Engineer: This site on the putative cysteine synthase from Sinorhizobium fredii poses a mixed chemical problem: a binder must cover hydrophobic side chains and prolines while satisfying a glutamine, acidic residues and exposed backbone.

The target is: MLHTTVTQLIGQTPVMSIDVPGRNATLVLKIEKNNPGGSMKDRMARSMVIAALQDGRLPPGGTIVESSSGNTGTGLALAALEFGLRFIAVVDHHAAPDKIRMMRALGAEIRYVEGDFREDEVAVVERQRLAAQLGAQLPGALFMNQSDNPANPEGYTGLVDELVAQLPDGIDAFVGCVGTGGSMTGISQRLKRNNPAVRTIAVEPAGSIVFGKPGHPYYQSGTGTPAGDEVGKVLDYGCIDEGVQVTDTQAFETARYIARRKGLLVGGSTGGAIYKALEFIGAGKLTGTVVTTVADGGEKYLGTIFDEEWMAKRRLLDPAIAAQLDGWLFGKARAA

The starting helical minibinder is: SPEELYRQAYKYLLMGRFEEALKRLEEVVKENPDHPRALYNIALVHFWQGNTEKSIETFERAIEVDPSNVLYWSWLAFLLYRTGRPEEARKVLEEGLQRFPESERLKELLERLKKE

The predicted pose of the binder on its target:
Amino acid sequence: MLHTTVTQLIGQTPVMSIDVPGRNATLVLKIEKNNPGGSMKDRMARSMVIAALQDGRLPPGGTIVESSSGNTGTGLALAALEFGLRFIAVVDHHAAPDKIRMMRALGAEIRYVEGDFREDEVAVVERQRLAAQLGAQLPGALFMNQSDNPANPEGYTGLVDELVAQLPDGIDAFVGCVGTGGSMTGISQRLKRNNPAVRTIAVEPAGSIVFGKPGHPYYQSGTGTPAGDEVGKVLDYGCIDEGVQVTDTQAFETARYIARRKGLLVGGSTGGAIYKALEFIGAGKLTGTVVTTVADGGEKYLGTIFDEEWMAKRRLLDPAIAAQLDGWLFGKARAA
Amino acid sequence: SPEELYRQAYKYLLMGRFEEALKRLEEVVKENPDHPRALYNIALVHFWQGNTEKSIETFERAIEVDPSNVLYWSWLAFLLYRTGRPEEARKVLEEGLQRFPESERLKELLERLKKE
């Protein structure tokens, strides 16, 4: 198909399998880093903007506002260009400079919240407050509000339709990261509509509060709900069979392992999802076709996850993780 | 049913599957040629697919069917401006403001077009 716009390149992403024959399972990776903005958030960004234009909340030539310096911001910048809108990204001074430059290159206007915030402070709350204020004050502006926007999870129904077509023998489980809850909800609800028996497992960082565990700082970006923030209202707990935590070390060492073993650069949240998927397969808790997403690419993390000094300074290196992964991938279930 | 076709079209819109949305919307209009919401969405899809002249024609039809919806006027003006017809865009906004003199949406768009 010859496409004429960048947003038409969103979706129709490939799948890649990793067989685990000793465990009667296949891990299938949905390669969402191949979206034009580099992440699965392109799907929800397009969905939220289309919904707002379609229902008249956003006028032609209007302004979208969102609190994001990451993948959602990039996706909204792309959508704004394609649909003739302005985009204001609300960020804090902890935002990575390259992420800001990417959004500016796509035409986004950057607005900083006032004040100094440490990593463990609730800058997210202040960013969301400013974004809501701008959406209310500026003529023709709308705060997208991804955490409470039903078009967020609805943007992922096409991902499931692709998976069903790509995997005609069926899907036995989905292991996905939970941030706002948009992708986890949208994917899980659609999968269960197709097959109520499918297992859905949500992965959050250790220190995230989505499933009621104590909050503490973590380095995984684009996933989880930190202490002091609210769990996304779009999250439907009813479509999740199990919520689990993954440490930064487990997530990041797995991303590094997959890069060296498969040549696939994945982001930190993907490393976490892969780690938990393989742990469940290794324990015999999941068999058959187990799907997870490569939500974004490791290219964004070359200065962190893939930087030995960065990892070492934060005490995140653990060579035992590679041994665990080898055991799960190449080991066999014990004979009864 | 026309209601199910419209709901299906909306879901296809959110997926960015514009051809499939358009097919359902056109079936709605076949059953009810004066369905203003279906015409509106058809016009949006044509614009998003780069079928600009057909989008303009469809917005003109939506205004004909329901001239009381200020959103159709603002879209028509925006489309005319973005396709290199700014004097026609201004005239549409000025005509719309004669019908809707209290419309802040039309006033805001006209002011923005003057600055550009």
């Amino acid at each position: 198909m010859l496409h004429t716009t960048v947003t038409q390149l969103i979706g129709q992403t490939p799948v890649m399998s990793i067989d685990v024959p000793g465990r009667n399972a296949t891990l299938v990776l949905k390669i969402e880093k191949n979206n034009p903005g580099g992440s699965m958030k392109d799907r929800m960004a397009r969905s939220m903007v289309i919904a707002a234009l379609q229902d008249g909340r956003l006028p032609p030539g209007g302004t979208i506002v969102e609190s994001s310096s990451g993948n959602t911001g990039t996706g909204l910048a792309l959508a704004a260009l394609e649909f003739g809108l302005r985009f204001i990204a609300v960020v804090d001074h902890h935002a990575a400079p390259d992420k800001i430059r990417m959004m500016r290159a796509l035409g986004a206007e950057i607005r900083y919240v006032e004040g100094d915030f440490r990593e463990d402070e609730v800058a997210v709350v202040e960013r969301q407050r400013l974004a809501a204020q701008l959406g209310a004050q500026l003529p023709g502006a709308l705060f997208m509000n991804q955490s409470d926007n039903p078009a967020n999870p609805e943007g992922y129904t096409g991902l499931v339709d692709e998976l069903v077509a790509q995997l005609p023998d069926g899907i036995d489980a989905f292991v996905g990261c939970v941030g706002t809850g948009g992708s986890m909800t949208g994917i899980s609800q659609r999968l269960k509509r197709n097959n109520p028996a499918v297992r859905t497992i949500a992965v959050e960082p250790a220190g995230s509060i989505v499933f009621g565990k104590p909050g503490h700082p973590y380095y995984q970006s684009g996933t989880g709900t930190p202490a002091g923030d609210e769990v996304g209202k779009v999250l439907d707990y009813g479509c999740i069979d199990e919520g689990v935590q993954v440490t930064d070390t487990q997530a990041f060492e797995t991303a590094r392992y997959i890069a060296r073993r498969k040549g696939l650069l994945v982001g930190g949240s993907t490393g976490g999802a892969i780690y938990k998927a393989l742990e469940f397969i290794g324990a015999g808790k999941l068999t058959g076709t187990v799907v997870t997403t490569v939500a974004d690419g490791g290219e964004k993390y070359l200065g962190t996850i893939f930087d030995e000094e960065w990892m070492a300074k934060r005490r995140l290196l653990d060579p035992a993780i590679a041994a665990q992964l080898d055991g799960w991938l190449f080991g066999k279930a014990r004979a009864a | 049913s026309p209601e199910e076709l419209y709901r299906q079209a909306y879901k296809y819109l959110l997926m960015g599957r514009f051809e499939e949305a358009l097919k359902r919307l056109e079936e709605v209009v076949k059953e009810n040629p004066d369905h203003p919401r279906a015409l509106y969405n058809i016009a949006l899809v044509h614009f998003w697919q780069g079928n600009t002249e057909k989008s303009i024609e469809t917005f003109e039809r939506a205004i004909e069917v329901d001239p009381s919806n200020v959103l159709y006027w603002s879209w028509l003006a925006f489309l005319l401006y973005r396709t290199g017809r700014p004097e026609e865009a201004r005239k549409v906004l000025e005509e719309g403001l004669q019908r809707f003199p209290e419309s802040e949406r039309l006033k805001e768009l006209l002011e923005r077009l003057k600055k550009e």

Analyst: Every structure and binding outcome here is computed, with no experimental measurement behind it. Mutations are always in the binder, and each design is built on and compared with the template, the best design so far.

Engineer: Does Tyr6→Phe/Leu71→Phe/Ser74→Ala reduce affinity for the target?

Analyst: No, predicted affinity seems steady, so the template stays. Position 6 in helix 1 loses its hydroxyl and its hydrogen bond to target Gln54. In helix 5, Phe71 rests against target Gly56 and Pro59, perhaps compensating, while Ala74 still meets target Pro60.

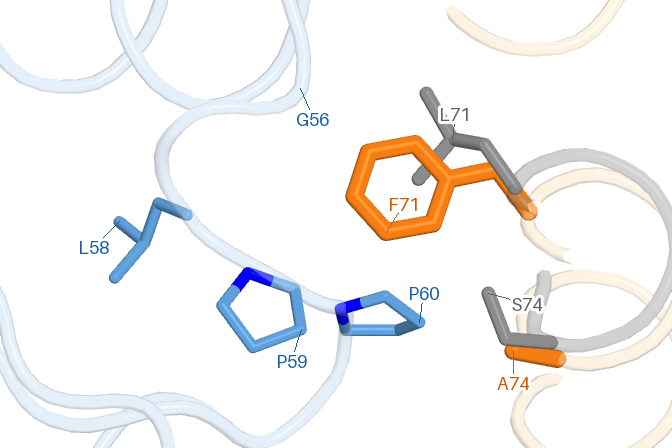
Leu71→Phe/Ser74→Ala by target Gly56, Pro59 and Pro60, with old side chains gray, new ones orange and target residues blue. Dashes in these pictures mark polar contacts in a single prediction; a bond that most other predictions lack is treated as absent in the text.

Engineer: Does Tyr6→Trp/Ser74→Ala make a better binder?

Analyst: Yes, slightly, by prediction, and it becomes the template. Trp6 only grazes target Gln54, without the hydrogen bond, and binder Leu71 now meets target Pro59. Alanine may suit the nonpolar ring of target Pro60 better than serine, but neither mutation is isolated.

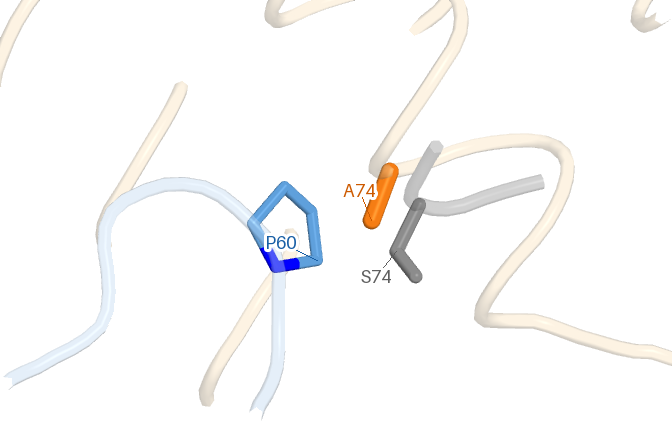
Ser74→Ala beside target Pro60.

Engineer: Is Trp6→Phe/Ala74→Gly stronger or weaker than the template?

Analyst: Neither, it is predicted about on par and is not kept. Lacking a methyl group, Gly74 nearly loses target Pro60. Phe6 only brushes target Gln54, but binder Asn41 gains a hydrogen bond there, possibly offsetting the loss.

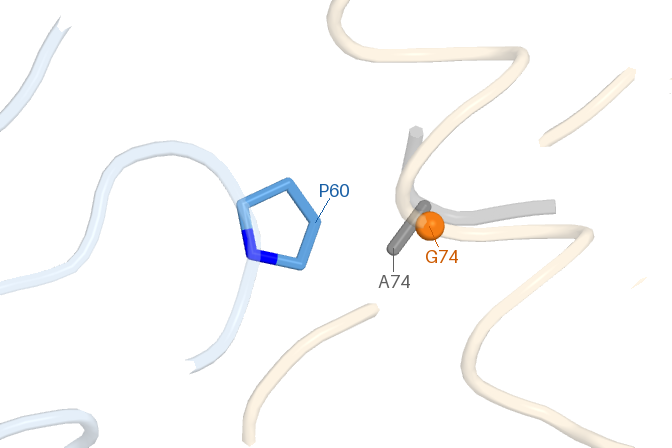
Ala74→Gly beside target Pro60.

Engineer: Is Trp6→Phe/Phe47→Tyr tighter or looser?

Analyst: Neither; modelled affinity roughly matches the template, which stays. Phe6 makes no lasting contact, and the more polar Tyr47 in helix 3 gives up target Phe83. Binder Asn41 again bonds to target Gln54.

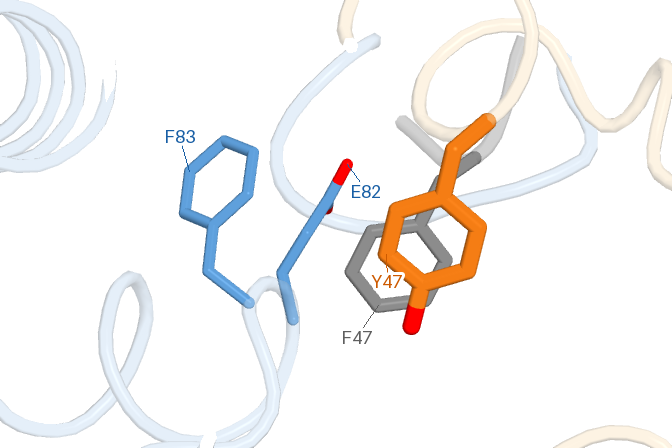
Phe47→Tyr near target Glu82 and Phe83.

Engineer: How does Trp6→Phe/Arg112→Gln affect the favorability of binding?

Analyst: It goes up slightly in the prediction, and both mutations carry forward. Neither new residue holds the target, and position 112 in helix 7 loses its hydrogen bond to the backbone of target Gly61. Binder Asn41 engages target Gln54, but it does so in the previous two designs too, so the contacts leave this gain unexplained.

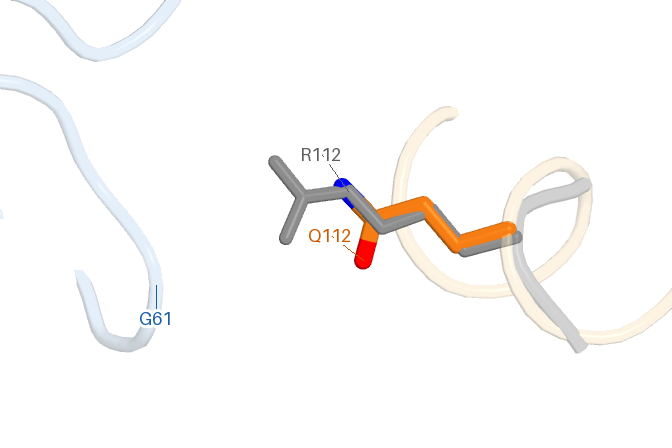
Arg112→Gln near target Gly61.

Engineer: Does Gln112→Leu reduce affinity?

Analyst: No, computed affinity seems steady, and Gln112 stays. Neither the amide nor the hydrocarbon side chain keeps contact with the target, which probably explains the indifference.

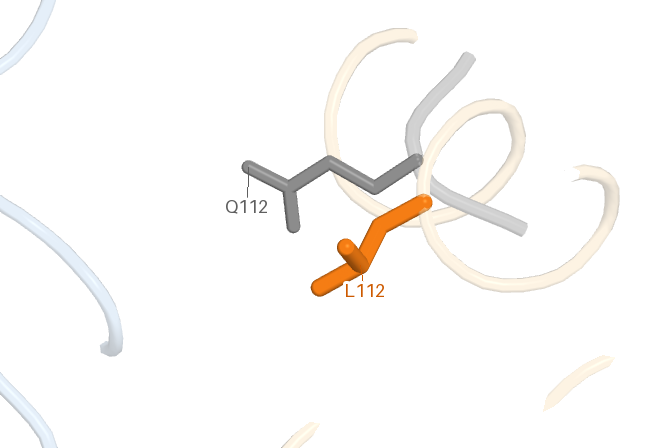
Gln112→Leu, with no target residue close enough to draw.

Engineer: Does Tyr10→Trp/Gln112→Arg improve the binder?

Analyst: No, it is predicted to be worse and is dropped. Trp10 in helix 1 lies against target Gln54 as tyrosine does, and Arg112 regains target Gly61. However, binder Leu14 and Asn41 lose packing against target Ser47 and Gln54, respectively. The bulkier indole may unsettle its neighbors.

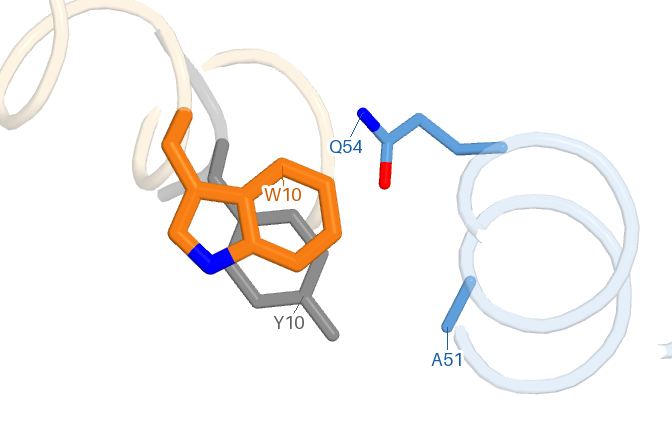
Tyr10→Trp near target Ala51 and Gln54.

Engineer: Is Val28→Ala/Gln112→Arg stronger or weaker?

Analyst: Slightly weaker, as modelled, so the template holds. Position 28 in helix 2 has no lasting target contact either way. Arg112 bonds to target Gly61 again, while binder Met15 loses target Thr157. Trimming valine might disturb the binder's own packing.

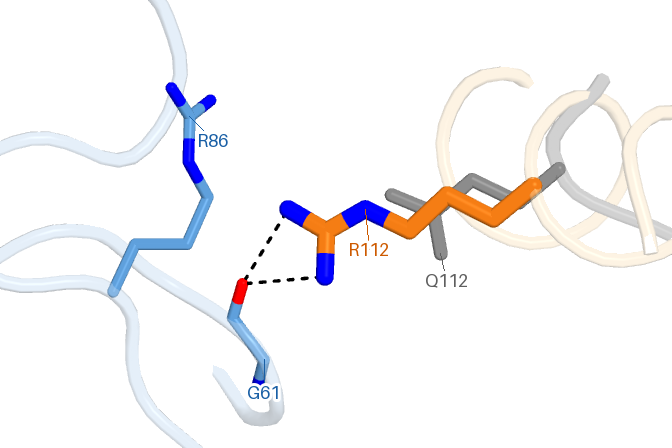
Gln112→Arg near target Gly61 and Arg86.

Engineer: Relative to the template, is Leu14→Ile/Gln112→Arg tighter or looser?

Analyst: Slightly tighter by prediction, making it the new template. In helix 1, Leu14 touches target Ser47, Ile50, Ala51 and Glu154, whereas Ile14 keeps only Ser47 and Glu154. Arg112 recovers target Gly61, as it also does in two losing designs. That hints that isoleucine, branched nearer the backbone, fits better, though it is never tested alone.

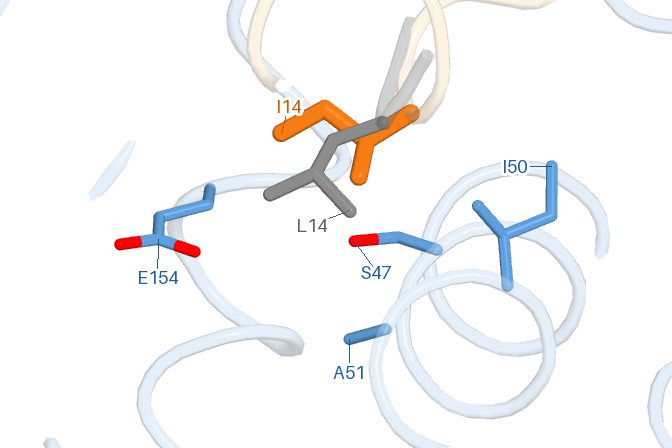
Leu14→Ile among target Ser47, Ile50, Ala51 and Glu154.

Engineer: What does Tyr40→Trp do to the favorability of binding?

Analyst: It goes down in the model, so Tyr40 stays. This helix 3 tyrosine hydrogen-bonds to the backbone of target Leu53 and leans on target Gln54. Tryptophan trades both for a bond to the Gln54 backbone. The phenol's size and hydroxyl position probably suit this spot better.

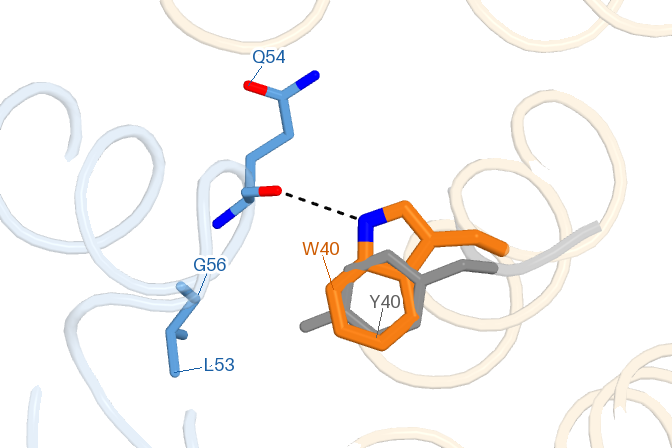
Tyr40→Trp near target Leu53, Gln54 and Gly56.

Engineer: Does Ile14→Leu/Arg112→Tyr reduce affinity?

Analyst: Yes, predicted affinity decreases, and neither mutation is kept. Leu14 exchanges target Ser47 for Ala51, Tyr112 loses the bond to target Gly61, and binder Arg105 leaves target Pro59. A new salt bridge from binder Lys11 to target Glu154 apparently cannot compensate.

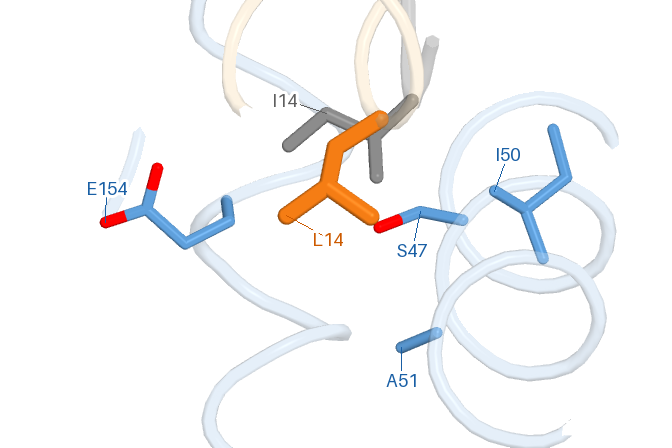
Ile14→Leu among target Ser47, Ile50, Ala51 and Glu154.

Engineer: Does Ile14→Leu/Arg82→Tyr make a better binder?

Analyst: No, a worse one by prediction, leaving the template unchanged. Leu14 again swaps target Ser47 for Ala51. In helix 5, Arg82 skims target Leu81, Glu82 and Gly84, and tyrosine skims only Gly84. Removing positive charge near a glutamate may hurt, but the two effects cannot be separated.

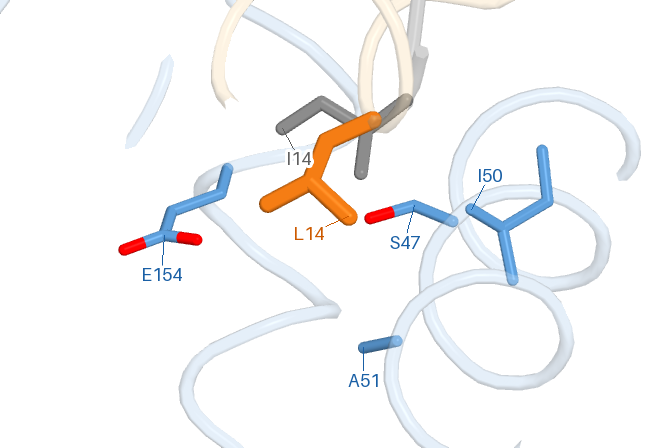
Ile14→Leu beside target Ser47, Ala51 and Glu154.

Engineer: Is Trp48→Phe stronger or weaker than the template?

Analyst: Stronger, the prediction says, and it becomes the template. Either ring in helix 3 sits against target Ile50, Leu53 and Phe83. With phenylalanine, binder Leu13 also reaches target Ile50 and Gln54, and binder Tyr40 adds a bond to the Gln54 backbone. The smaller ring plausibly covers this hydrophobic patch while letting its neighbors settle closer.

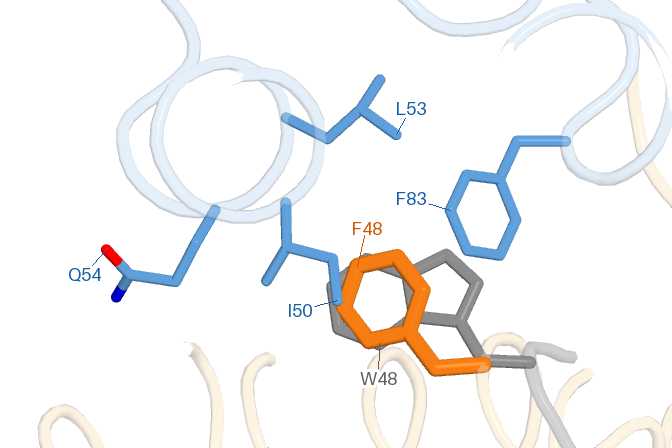
Trp48→Phe by target Ile50, Leu53, Gln54 and Phe83.

Engineer: Is Leu13→Phe/Ile14→Leu/Phe48→Trp tighter or looser?

Analyst: Far looser, as computed, and it is discarded. Phe13 in helix 1 keeps target Gln54 but loses Ile50, Leu14 adds target Ala51, and Trp48 covers the same patch. Binder Tyr40 and Arg82 lose bonds to the backbone of target Gln54 and Glu82, and binder Phe47 leaves target Phe83. The larger rings may crowd the interface.

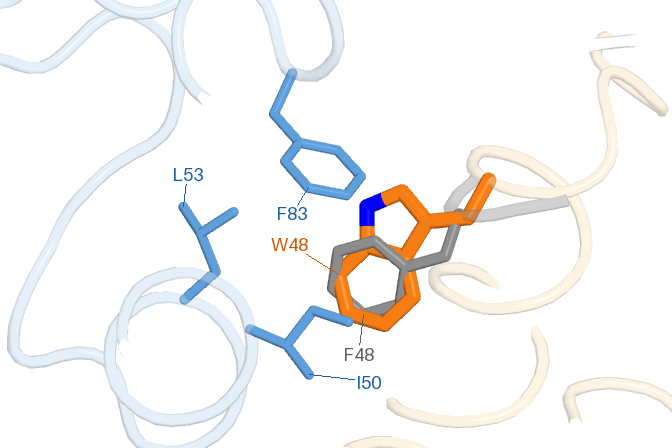
Phe48→Trp against target Ile50, Leu53 and Phe83.

Engineer: How does Arg7→Lys/Ile14→Leu/Phe48→Trp affect the favorability of binding?

Analyst: It falls sharply in the prediction, so the template stands. Position 7 in helix 1 stays positive and has no lasting target contact. Leu14 adds target Ala51 and Trp48 keeps the patch, but binder Leu13 loses target Ile50 and Gln54. The two reversions are the likelier cause.

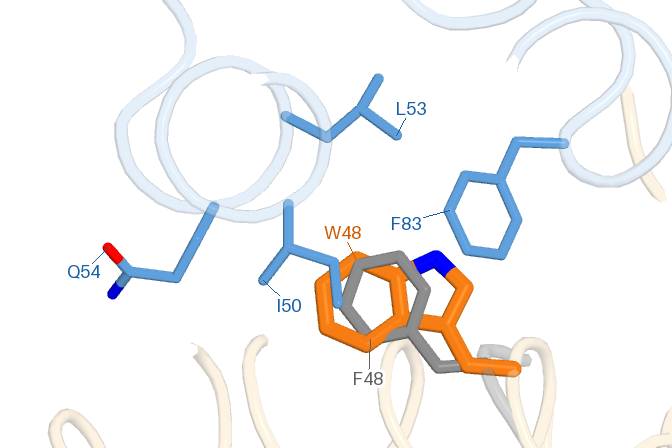
Phe48→Trp near target Ile50, Leu53, Gln54 and Phe83.

Engineer: Does Ile14→Leu/Phe48→Trp/Leu71→Val reduce affinity?

Analyst: Yes, expected affinity drops greatly, and nothing carries forward. The shorter Val71 loses leucine's faint contact with target Gly56 and Pro60. Leu14 adds target Ile50 and Ala51 and Trp48 holds the patch, yet binder Leu13 disengages and binder Tyr40 loses its bond to target Gln54. Touching more residues need not mean fitting better.

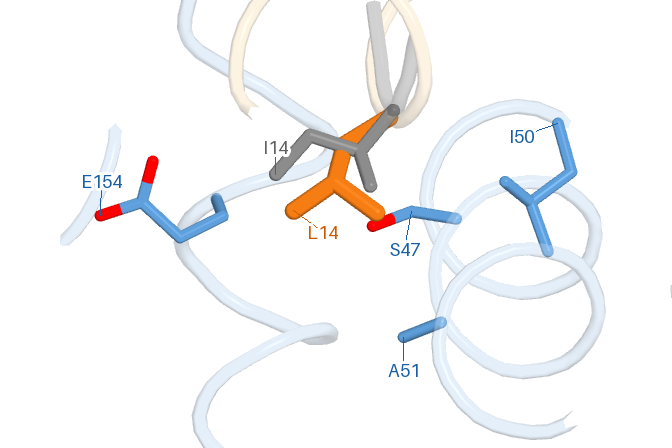
Ile14→Leu among target Ser47, Ile50, Ala51 and Glu154.

Engineer: Does Ile14→Leu/Phe48→Trp/Leu71→Arg improve the binder?

Analyst: No, it is modelled as worse and is not adopted. Leu14 adds target Ala51, Trp48 loses target Leu53, and binder Leu13 disengages again. Arg71 hydrogen-bonds to the backbone of target Asp55 and lies against Gly56, which may soften the loss compared with the other designs carrying both reversions.

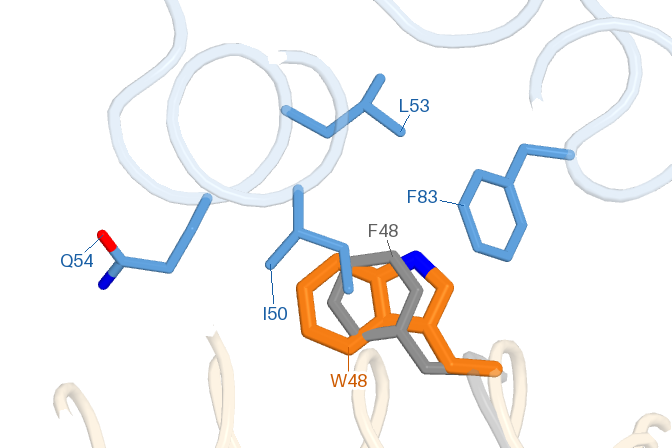
Phe48→Trp beside target Ile50, Leu53, Gln54 and Phe83.

Engineer: Which design is best overall?

Analyst: The one carrying Tyr6→Phe/Leu14→Ile/Trp48→Phe/Ser74→Ala. It is predicted to bind far better than the start, with a confidently modelled interface.

Its sequence is: SPEELFRQAYKYLIMGRFEEALKRLEEVVKENPDHPRALYNIALVHFFQGNTEKSIETFERAIEVDPSNVLYWAWLAFLLYRTGRPEEARKVLEEGLQRFPESERLKELLERLKKE

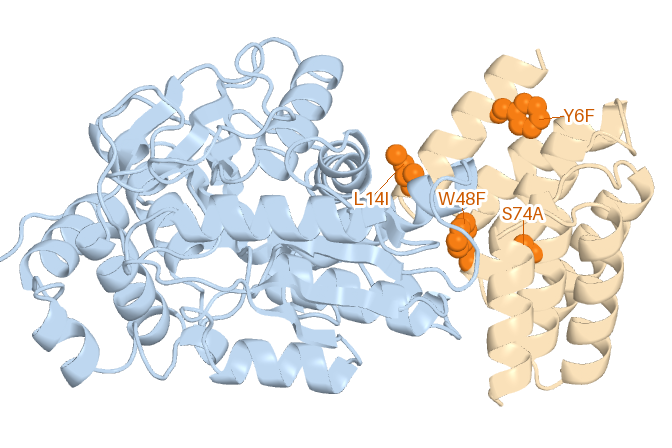
The final complex, with the target pale blue, the binder pale orange and side chains that differ from the start as orange spheres.

Engineer: What does this target want from a binder?

Analyst: The predictions favor a hydrophobic center without excess bulk. The clearest case is binder Phe48 on target Ile50, Leu53 and Phe83, supported by binder Leu13 and Phe47. Binder Trp75 and Phe78 cover target Pro60. A small Ala74 beside them and a branched Ile14 against target Ser47 and Glu154 also seem favored, though neither is isolated.

Around that center, the models place polar partners. Binder Tyr40 bonds to the backbone of target Leu53 and Gln54, binder Asn41 bonds to Gln54, and binder Arg17 pairs with target Asp161. Binder Met15, Arg105 and Arg112 add hydrogen bonds, although the one from position 112 appears dispensable, as does the original one from position 6.

The predictions disfavor tryptophan at binder positions 40 and 48, and possibly 10. The largest predicted losses come in designs that restore Leu14 and Trp48 together.